The target was the DUF1963 domain-containing protein from Barnesiella, in a sequence that may represent one domain of it, and the binder was a 70-residue minibinder.

Target sequence: METKSPVYIHLGEAVENPPVGSSHWFGYPDLPPDVEIPQIEEGGESYALTLVCQINLSELPLQPAQKGLLLFFADIAYYGGHWDEPSIGSDISDNRVCRVVYVPAEKMGTLVSCREYFFEQDEPKAIGLIFNREKPTLAEPELQLFGRTDHLEWEDWPSPCEGWQLLLMMDSMSGADYSYNFIDWGVLCFLIECEALERKDFSNVKTIILST

Starting binder sequence: GVEERLQAIFDRLEGDPPILAMVRAIVEDLTPDERARLVRAYNELGPSTPDDIARVVASFAREVRRERAQ

This is the structural model for those sequences.
Amino acid sequence: METKSPVYIHLGEAVENPPVGSSHWFGYPDLPPDVEIPQIEEGGESYALTLVCQINLSELPLQPAQKGLLLFFADIAYYGGHWDEPSIGSDISDNRVCRVVYVPAEKMGTLVSCREYFFEQDEPKAIGLIFNREKPTLAEPELQLFGRTDHLEWEDWPSPCEGWQLLLMMDSMSGADYSYNFIDWGVLCFLIECEALERKDFSNVKTIILST
Amino acid sequence: GVEERLQAIFDRLEGDPPILAMVRAIVEDLTPDERARLVRAYNELGPSTPDDIARVVASFAREVRRERAQ
């Protein structure tokens, strides 16, 4: 599949109860029953990583067509206002603080909503997504799947980035029930080795926040 | 002119020192043509809050850096 060019993600409407396995930003993850929501441990307590988004691959404009669900989790509650928690910083982070879960096509029928584990009134509503090749305007947050790492012109690129590409980029963004400011209106990047993406191996995804 | 319009943006941000500092640093690094582009984009979009202004300016800066990398 062609992944050196980005697939842009545009926010649609907030959705109260999205169909299980549909694409959405925020909201609650859909997972097979034997897959636990990724956790991080801090001071003897376990905390669920934040669902950034889940992406139904059949909705993407890719050739050949893809199937399955990708779920992106990251330790970003700090940037959403939970300032007493740890967070991803401006250094390349290991996969303790992020996790990408791939649900292959044959497991899609087993998905169950994880809503009951996160049911609190301050959780952001799921937001429907539109995927295309049209770059967002400056009025929209810049959200994308795939692409090159061309945002790095003014920083030393950490050494593991040769042979790596962008998997997901999340701009700082705010709305009615959420506000994420990555350090200085920066972006959160999920990075993957090009060959790992070709194999659909998401076990070694790394994250970095790039600010101003 | 362009500088007067940039000063108007800065004036709107005086109540938010962290955003103002970020926006000033970005503008200082822009060429005159890039500053004019920013002013046009800002006027066309009409961001209404300091957070919206910050997002527009930061997004513009990222676009400029992408262009410079090509």

The structures and the binding effects described here were all computed, not measured; they are plausible, but they remain predictions.

Trial 1 introduced p.Leu45Val/p.Phe60Lys, which was predicted to leave a much weaker binder, so the starting sequence remained the working design. Leu45, on the binder's third helix, packed against the target's Leu138 and Ala139, and valine still reached both. Phe60, on the fourth helix, lay against Leu138, and the lysine that replaced it stayed near the same residue. Elsewhere, the binder's Arg66 lost its salt bridge with the target's Glu142. A charged lysine probably suits the greasy surface of Leu138 less well than an aromatic ring, though the two edits were not separated.

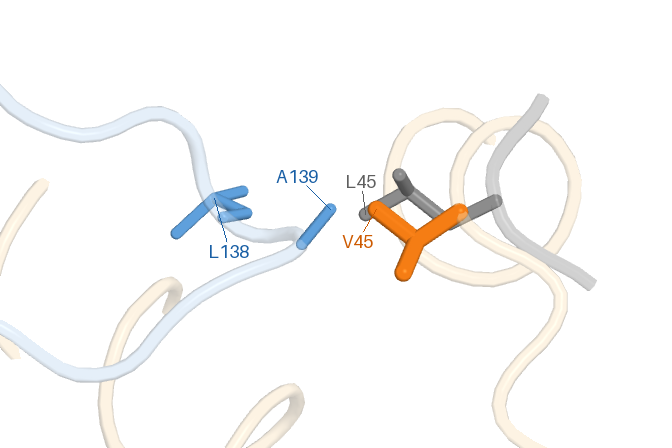
Close-up of p.Leu45Val near target residues Leu138 and Ala139, with the old side chain in gray, the new one in orange and the target in blue. These views use one predicted model apiece and draw its polar contacts as dashes; the text goes by what most predictions agree on, which may be fewer bonds.

Trial 2 was p.Asp29Gly/p.Arg40Ala/p.Arg55Gln. Predicted outcome: gain of affinity, and all three edits were carried into the working design. Asp29 and Arg40, on helices 2 and 3, had no steady contact with the target before or after. Arg55, on helix 4, had hydrogen-bonded to the backbone of the target's Leu138 and Ala139. Glutamine instead packed against Glu140 and Pro141 and hydrogen-bonded to Asp171. The binder's Asp51 also gained a hydrogen bond to Ser174, while Met22 moved off Trp185. An uncharged, polar glutamine appears well suited to this mixed patch, but its share of the gain is unknown.

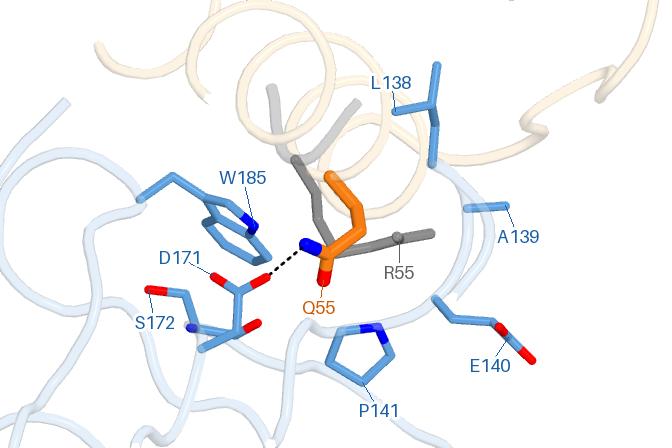
Close-up of p.Arg55Gln with target residues Leu138, Ala139, Glu140, Pro141, Asp171, Ser172 and Trp185.

In trial 3, p.Asp51Glu/p.Arg62Glu appeared, by prediction, to compromise binding severely, and the working design stood. Asp51 had hydrogen-bonded to the target's Ser174 and packed against Trp185, while Arg62, further along helix 4, had formed salt bridges with Glu142 and Asp171. The variant's pose was too uncertain for its new contacts to be read. Glutamate at position 62 would place a negative charge beside two acidic target residues, so repulsion is a likely contributor.

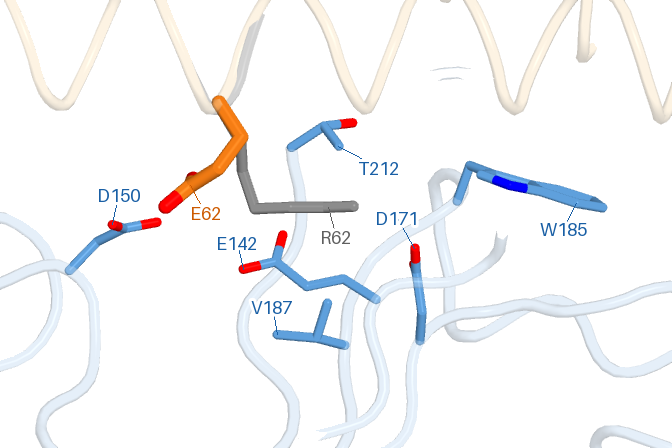
Close-up of p.Arg62Glu, laid onto the earlier design's pose, with target residues including Glu142, Asp150, Asp171 and Trp185.

Trial 4 combined p.Asp51Asn/p.Phe60Tyr, which was predicted to render the binder less potent than the working design, and neither edit was kept. Asn51 still packed against the target's Ser174 and Trp185 but no longer hydrogen-bonded to Ser174. Tyr60 stayed against Leu138, as phenylalanine had. The lost hydrogen bond may have mattered, as may the polar hydroxyl that tyrosine brought to a nonpolar contact; the pair cannot tell them apart.

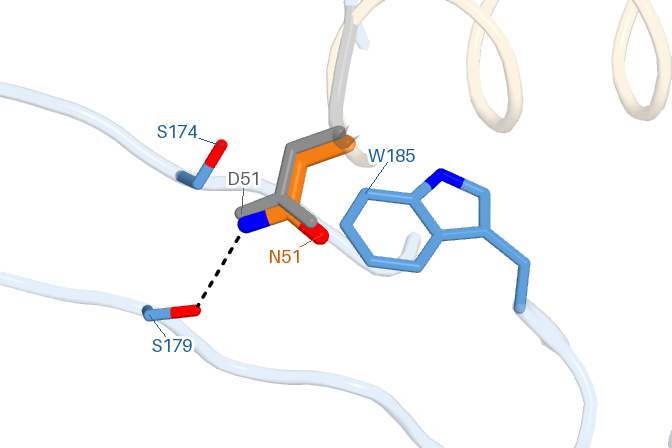
Close-up of p.Asp51Asn with target residues Ser174, Ser179 and Trp185.

Once p.Phe60Leu/p.Arg62Lys was introduced in trial 5, the binder was expected to become far weaker, and the working design was unchanged. Phe60 had packed against the target's Leu138, and Arg62 had bridged Glu142 and Asp171. No reliable placement emerged for either new side chain. Lysine keeps the positive charge, so loss of charge at position 62 cannot account for this result; the pair may have suffered from leucine's lack of an aromatic ring, from lysine's different shape, or from both.

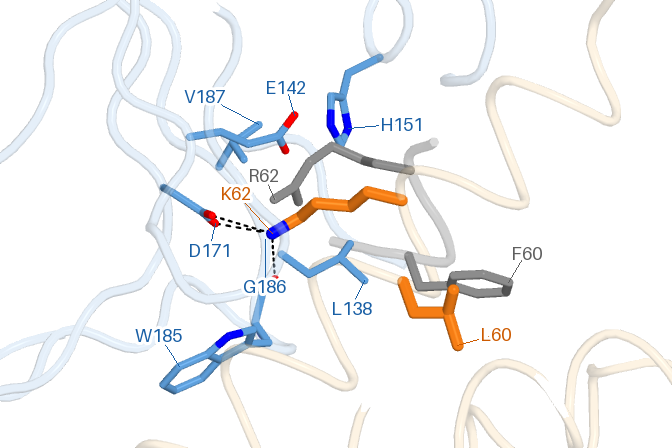
Close-up of p.Arg62Lys and p.Phe60Leu with target residues including Leu138, Glu142, Asp171 and Trp185.

After p.Asp52Ala/p.Ala61Gly in trial 6, the binder was predicted to hold on to the target more tightly than the working design did, and both edits were carried forward. Neither position, both on helix 4, had a steady contact with the target in either version. The changes appeared at neighboring residues: Gln55 gained a hydrogen bond to the backbone of the target's Ser172, and Val56 came to pack against Leu138. These contacts fit the gain, but they do not show how the two edits produced it.

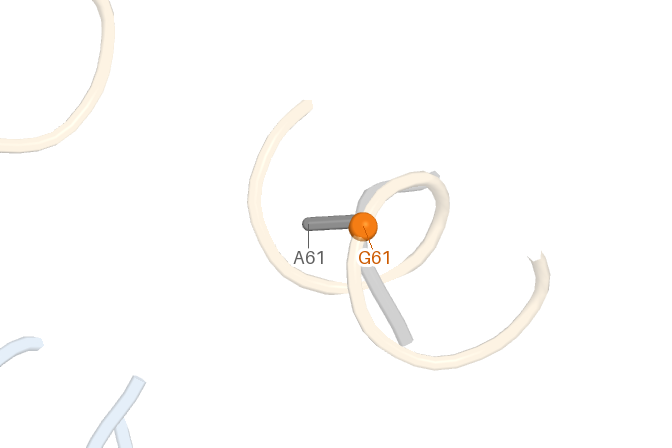
Close-up of p.Ala61Gly, where no target residue is close enough to be drawn.

Trial 7, p.Leu45Phe/p.Asp51Ala/p.Gln55Asp, was predicted to leave a much weaker binder, and the working design stayed in place. Leu45 had covered the target's Leu138 and Ala139, Asp51 had hydrogen-bonded to Ser174, and Gln55 had hydrogen-bonded to both Asp171 and the backbone of Ser172. The variant's model gave no dependable contacts. Aspartate at position 55 would bring a negative charge toward Asp171 and Glu140, a probable source of repulsion, although three edits changed together.

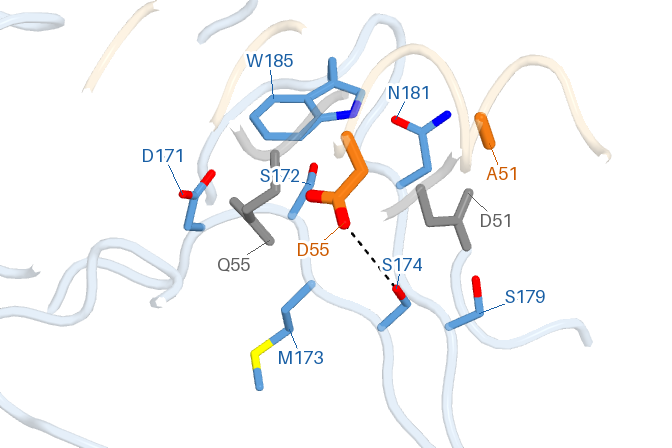
Close-up of p.Gln55Asp and p.Asp51Ala with target residues including Asp171, Ser172, Ser174 and Trp185.

Trial 8 was p.Leu45Ile/p.Gln55His. Predicted outcome: loss of affinity, so the edits were dropped. Ile45 kept leucine's contacts with the target's Leu138 and Ala139. His55 gave up the hydrogen bonds to Asp171 and the Ser172 backbone for one to the backbone of Glu140. Asp51 also lost its contact with Ser174, while Met22 reached Thr212 and Ile19 reached Trp185. The new contacts apparently did not make up for the polar ones lost around position 55.

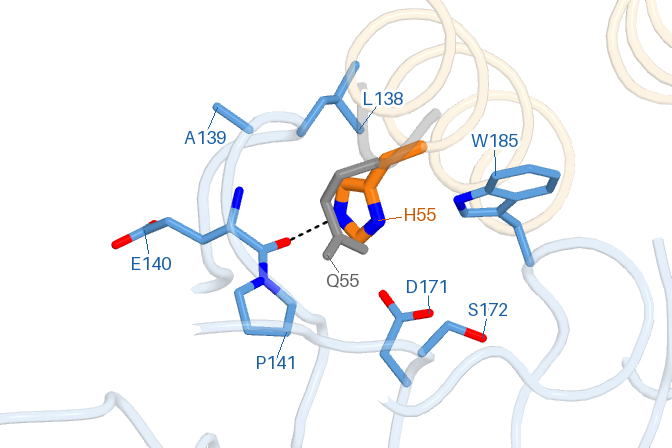
Close-up of p.Gln55His with target residues including Glu140, Pro141, Asp171, Ser172 and Trp185.

In trial 9, p.Arg37Glu/p.Gln55Arg/p.Ala58Met appeared, by prediction, to compromise binding badly, and the working design was retained. Position 37 had no steady contact with the target in either version. Arg55 formed a salt bridge with Asp171 and kept the hydrogen bond to the Ser172 backbone. Met58, like the alanine before it, packed against Trp185. Asp51, however, lost its contacts with both Ser174 and Trp185. The larger methionine may have disturbed the packing around Trp185, but this set does not isolate it.

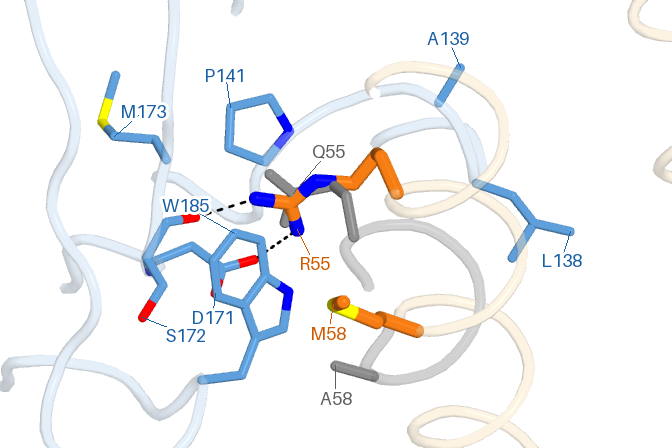
Close-up of p.Gln55Arg and p.Ala58Met with target residues including Pro141, Asp171, Ser172 and Trp185.

Trial 10, p.Leu45Gln/p.Gln55Arg/p.Ser59Ala, was predicted to render the binder less potent than the working design, and nothing was carried forward. Gln45 still touched the target's Leu138 but no longer Ala139. Arg55 gained a salt bridge with Asp171. Ser59, on helix 4, had hydrogen-bonded to the backbone of Leu138; alanine kept the packing but could not form that bond. Asp51 again lost Ser174 and Trp185. A polar glutamine is probably a poorer partner than leucine for this nonpolar surface.

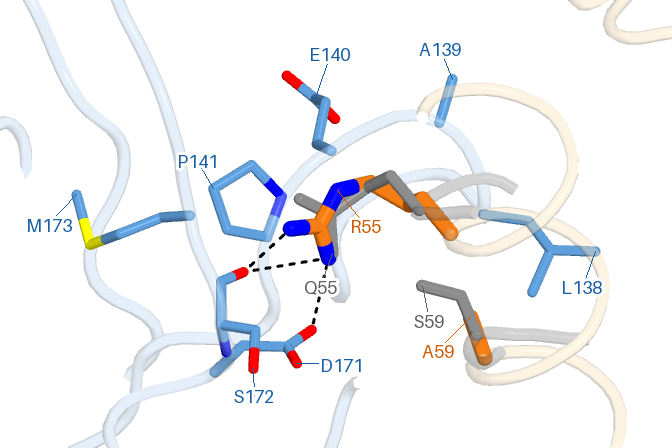
Close-up of p.Gln55Arg and p.Ser59Ala with target residues including Leu138, Glu140, Asp171 and Ser172.

With p.Arg65Asn/p.Arg66Thr introduced in trial 11, the binder was expected to become much weaker, and the working design did not change. Arg65, near the end of helix 4, had made only marginal contact with the target's Thr212. Arg66 had formed salt bridges with Glu142 and Asp150, despite lying close to the like-charged Lys135. The variant's contacts could not be read with confidence. Threonine carries no charge, so the loss of those salt bridges is the likeliest explanation.

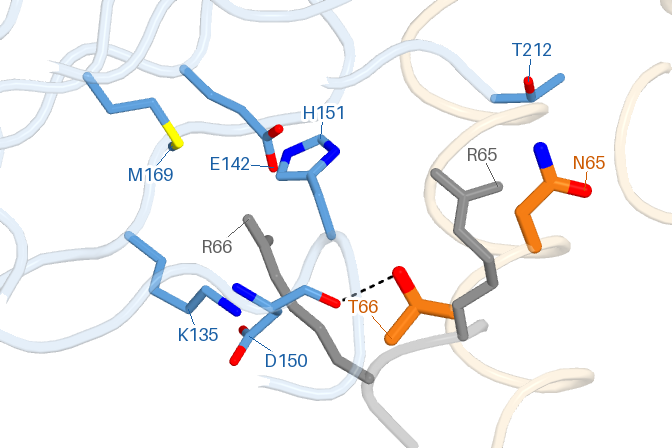
Close-up of p.Arg66Thr and p.Arg65Asn with target residues including Lys135, Glu142, Asp150 and Thr212.

After p.Val2Thr/p.Ala58Phe in trial 12, the binder was predicted to hold on to the target far more loosely than the working design did, and both edits were discarded. Position 2, on helix 1, had no steady contact with the target before or after. Phe58 still packed against Trp185, but Ala54 lost its contact with that residue, and Gln55 lost Pro141 and its hydrogen bond to the Ser172 backbone. The bulk of phenylalanine probably pushed neighboring contacts out of place.

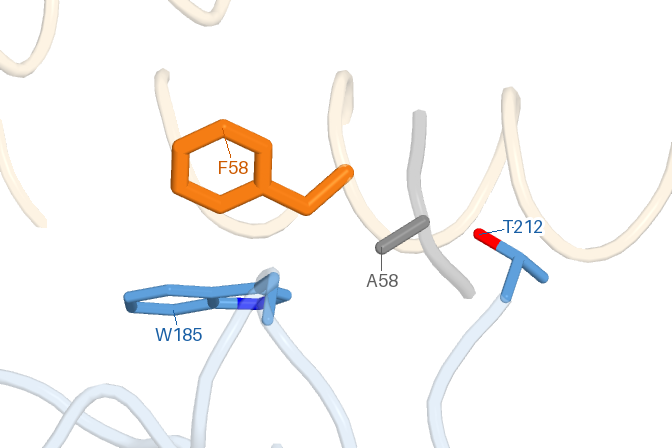
Close-up of p.Ala58Phe with target residues Trp185 and Thr212.

Trial 13, p.Leu45Val/p.Glu63Tyr/p.Arg66Phe, was predicted to leave a much weaker binder, and the working design held its place. In that design, Glu63 on helix 4 formed a salt bridge with the target's Lys135, and Arg66 paired with Glu142 and Asp150. The variant yielded no trustworthy contacts. Tyrosine and phenylalanine are both uncharged here, so the edits would remove these charge pairs, which may explain much of the loss.

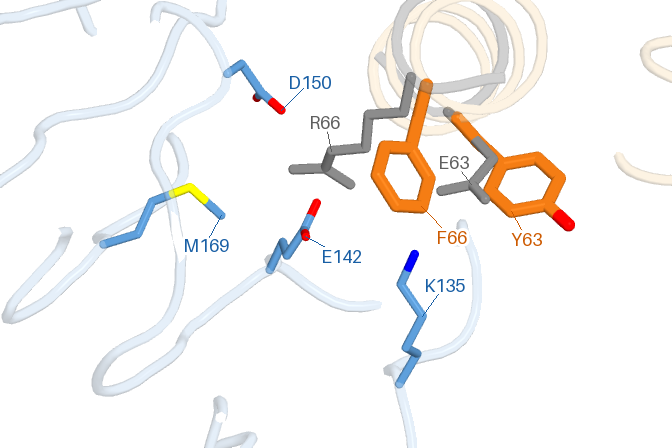
Close-up of p.Arg66Phe and p.Glu63Tyr, laid onto the earlier design's pose, with target residues Lys135, Glu142, Asp150 and Met169.

Trial 14 was p.Arg24Glu/p.Asp51Ala/p.Ser59Gly. Predicted outcome: essentially no change in affinity, and the working design was kept as it was. Arg24, on helix 2, had no steady contact with the target, and neither did its replacement. Ala51 still packed against Trp185 but lost Ser174, and Gly59 was left with only a faint contact with Leu138. The lost hydrogen bonds may therefore contribute little, unless another of the edits compensated for them.

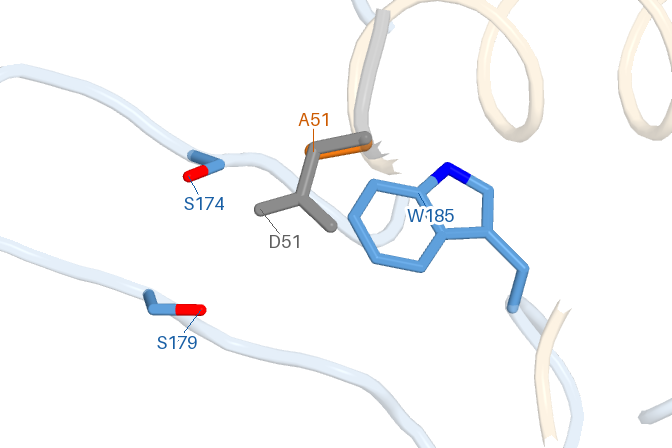
Close-up of p.Asp51Ala with target residues Ser174, Ser179 and Trp185.

In trial 15, p.Leu45Gln/p.Ala54Val/p.Gln55Arg appeared, by prediction, to compromise binding strongly, and none of it was adopted. Gln45 lost the target's Ala139, and Arg55 again formed a salt bridge with Asp171. Val54, on helix 4, packed against Trp185 as alanine had. Met22 lost Asp184, Asp51 lost Trp185 and Val56 lost Leu138. Valine's extra bulk may have strained the packing at Trp185, though the contacts do not single it out.

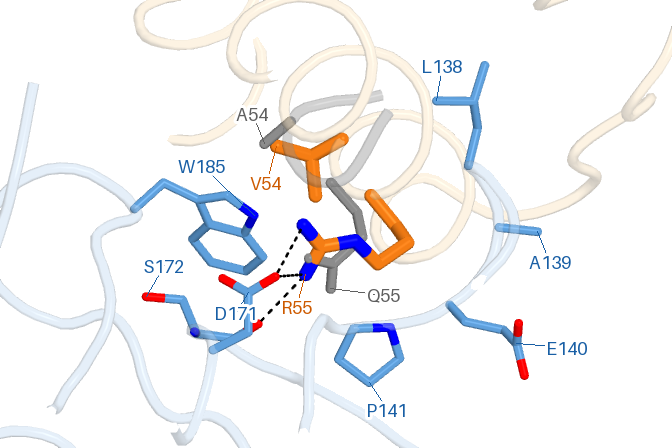
Close-up of p.Gln55Arg and p.Ala54Val with target residues including Glu140, Pro141, Asp171 and Trp185.

Trial 16, p.Val56Gln/p.Ser59Asn/p.Glu63Ile, was predicted to render the binder far less potent than the working design, which was retained. Val56 had packed against the target's Leu138 and Ala139, Ser59 had hydrogen-bonded to the Leu138 backbone, and Glu63 had paired with Lys135. The new contacts could not be resolved. The edits would put a polar group on a nonpolar patch and remove a charge pair, either of which could plausibly weaken binding.

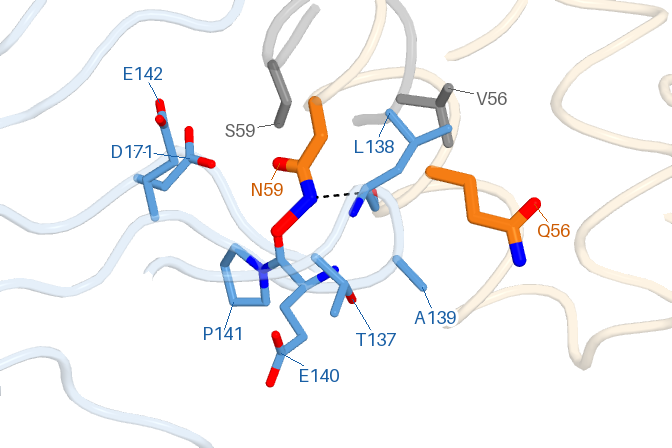
Close-up of p.Ser59Asn and p.Val56Gln with target residues including Leu138, Ala139, Glu140 and Pro141.

Once p.Leu45Tyr/p.Ala58Asn was introduced in trial 17, the binder was expected to become much weaker, and the working design went forward unaltered. Tyr45 kept the target's Leu138 and Ala139 and added Thr137. Asn58 still packed against Trp185. Gln55 lost its hydrogen bond to the Ser172 backbone, and Val56 lost Leu138. Asparagine's polarity is probably a poor match for the face of Trp185, but tyrosine's greater size could also have contributed.

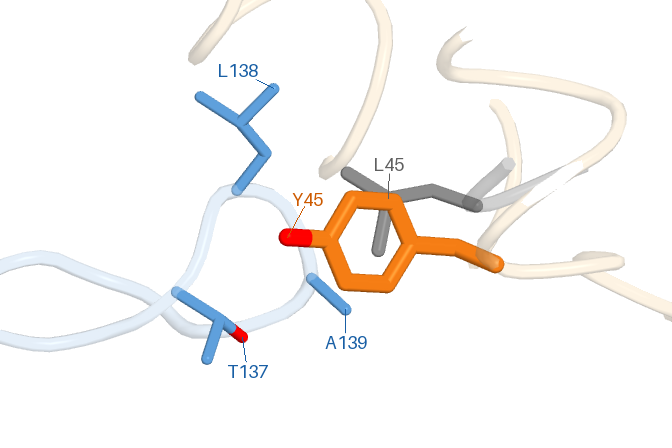
Close-up of p.Leu45Tyr with target residues Thr137, Leu138 and Ala139.

After p.Ala41Glu/p.Leu45Ile/p.Ala54Gln in trial 18, the binder was predicted to hold on to the target more loosely than the working design did, and the edits were rejected. Glu41, on helix 3, packed against the target's Leu138, which alanine had scarcely reached. Ile45 kept Leu138 but lost Ala139, and Gln54 stayed on Trp185. Asp51 lost both Ser174 and Trp185. A charged glutamate is probably unfavorable beside Leu138, though its effect was not isolated.

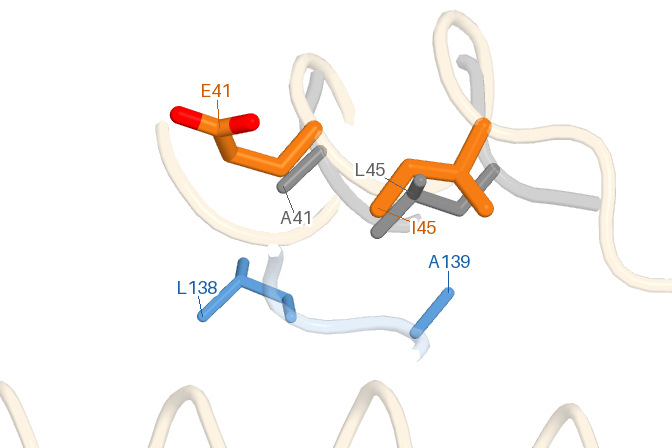
Close-up of p.Leu45Ile and p.Ala41Glu with target residues Leu138 and Ala139.

The overall best was therefore the design from trial 6, which carried p.Asp29Gly/p.Arg40Ala/p.Asp52Ala/p.Arg55Gln/p.Ala61Gly and was predicted to bind far better than the starting sequence.

Final binder sequence: GVEERLQAIFDRLEGDPPILAMVRAIVEGLTPDERARLVAAYNELGPSTPDAIAQVVASFGREVRRERAQ

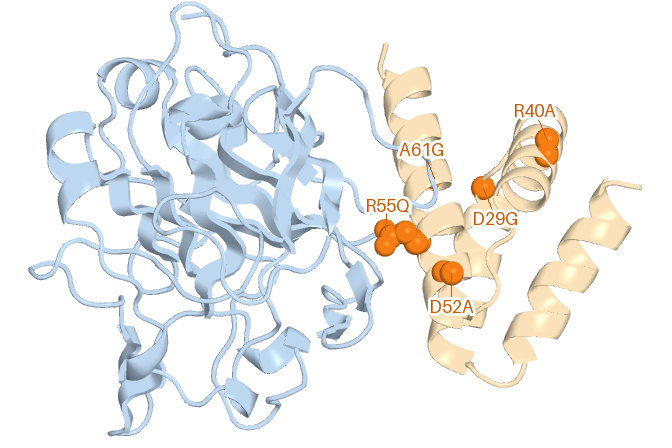
The whole final complex, with the target in pale blue, the binder in pale orange and the side chains that differ from the start as orange spheres.

The predictions favor a binder whose fourth helix carries most of the interface, supported by Leu45 on the third. Around the target's Leu138 and Ala139, they favor nonpolar side chains: leucine at position 45, valine at 56 and phenylalanine at 60. Every replacement at these positions came in a set that scored worse, including conservative ones, but always alongside other edits. Against the target's Trp185, small alanines at positions 54 and 58 are favored. Larger or polar replacements there coincided with losses, and the evidence is clearest for phenylalanine at 58, whose only companion edit was far from any steady contact.

Charge needs to complement the target. Arginine at positions 62 and 66 faces the acidic Glu142, Asp171 and Asp150, while glutamate at 63 faces Lys135. At position 62 even lysine came with a large predicted loss, so positive charge alone may not be enough. At position 55, neutral glutamine is favored over arginine, histidine or aspartate, even though arginine could form a salt bridge with Asp171; a new charge pair does not guarantee a better design.

Some contacts look more negotiable. Alanine at 51 together with glycine at 59 was predicted to cost almost nothing in one set, although other changes at those positions accompanied losses. Finally, positions without steady target contacts still deserve attention, since both predicted improvements included edits at such sites. The main things to avoid are acidic side chains facing the target's acidic patch, polar or charged groups against Leu138, and added bulk beside Trp185.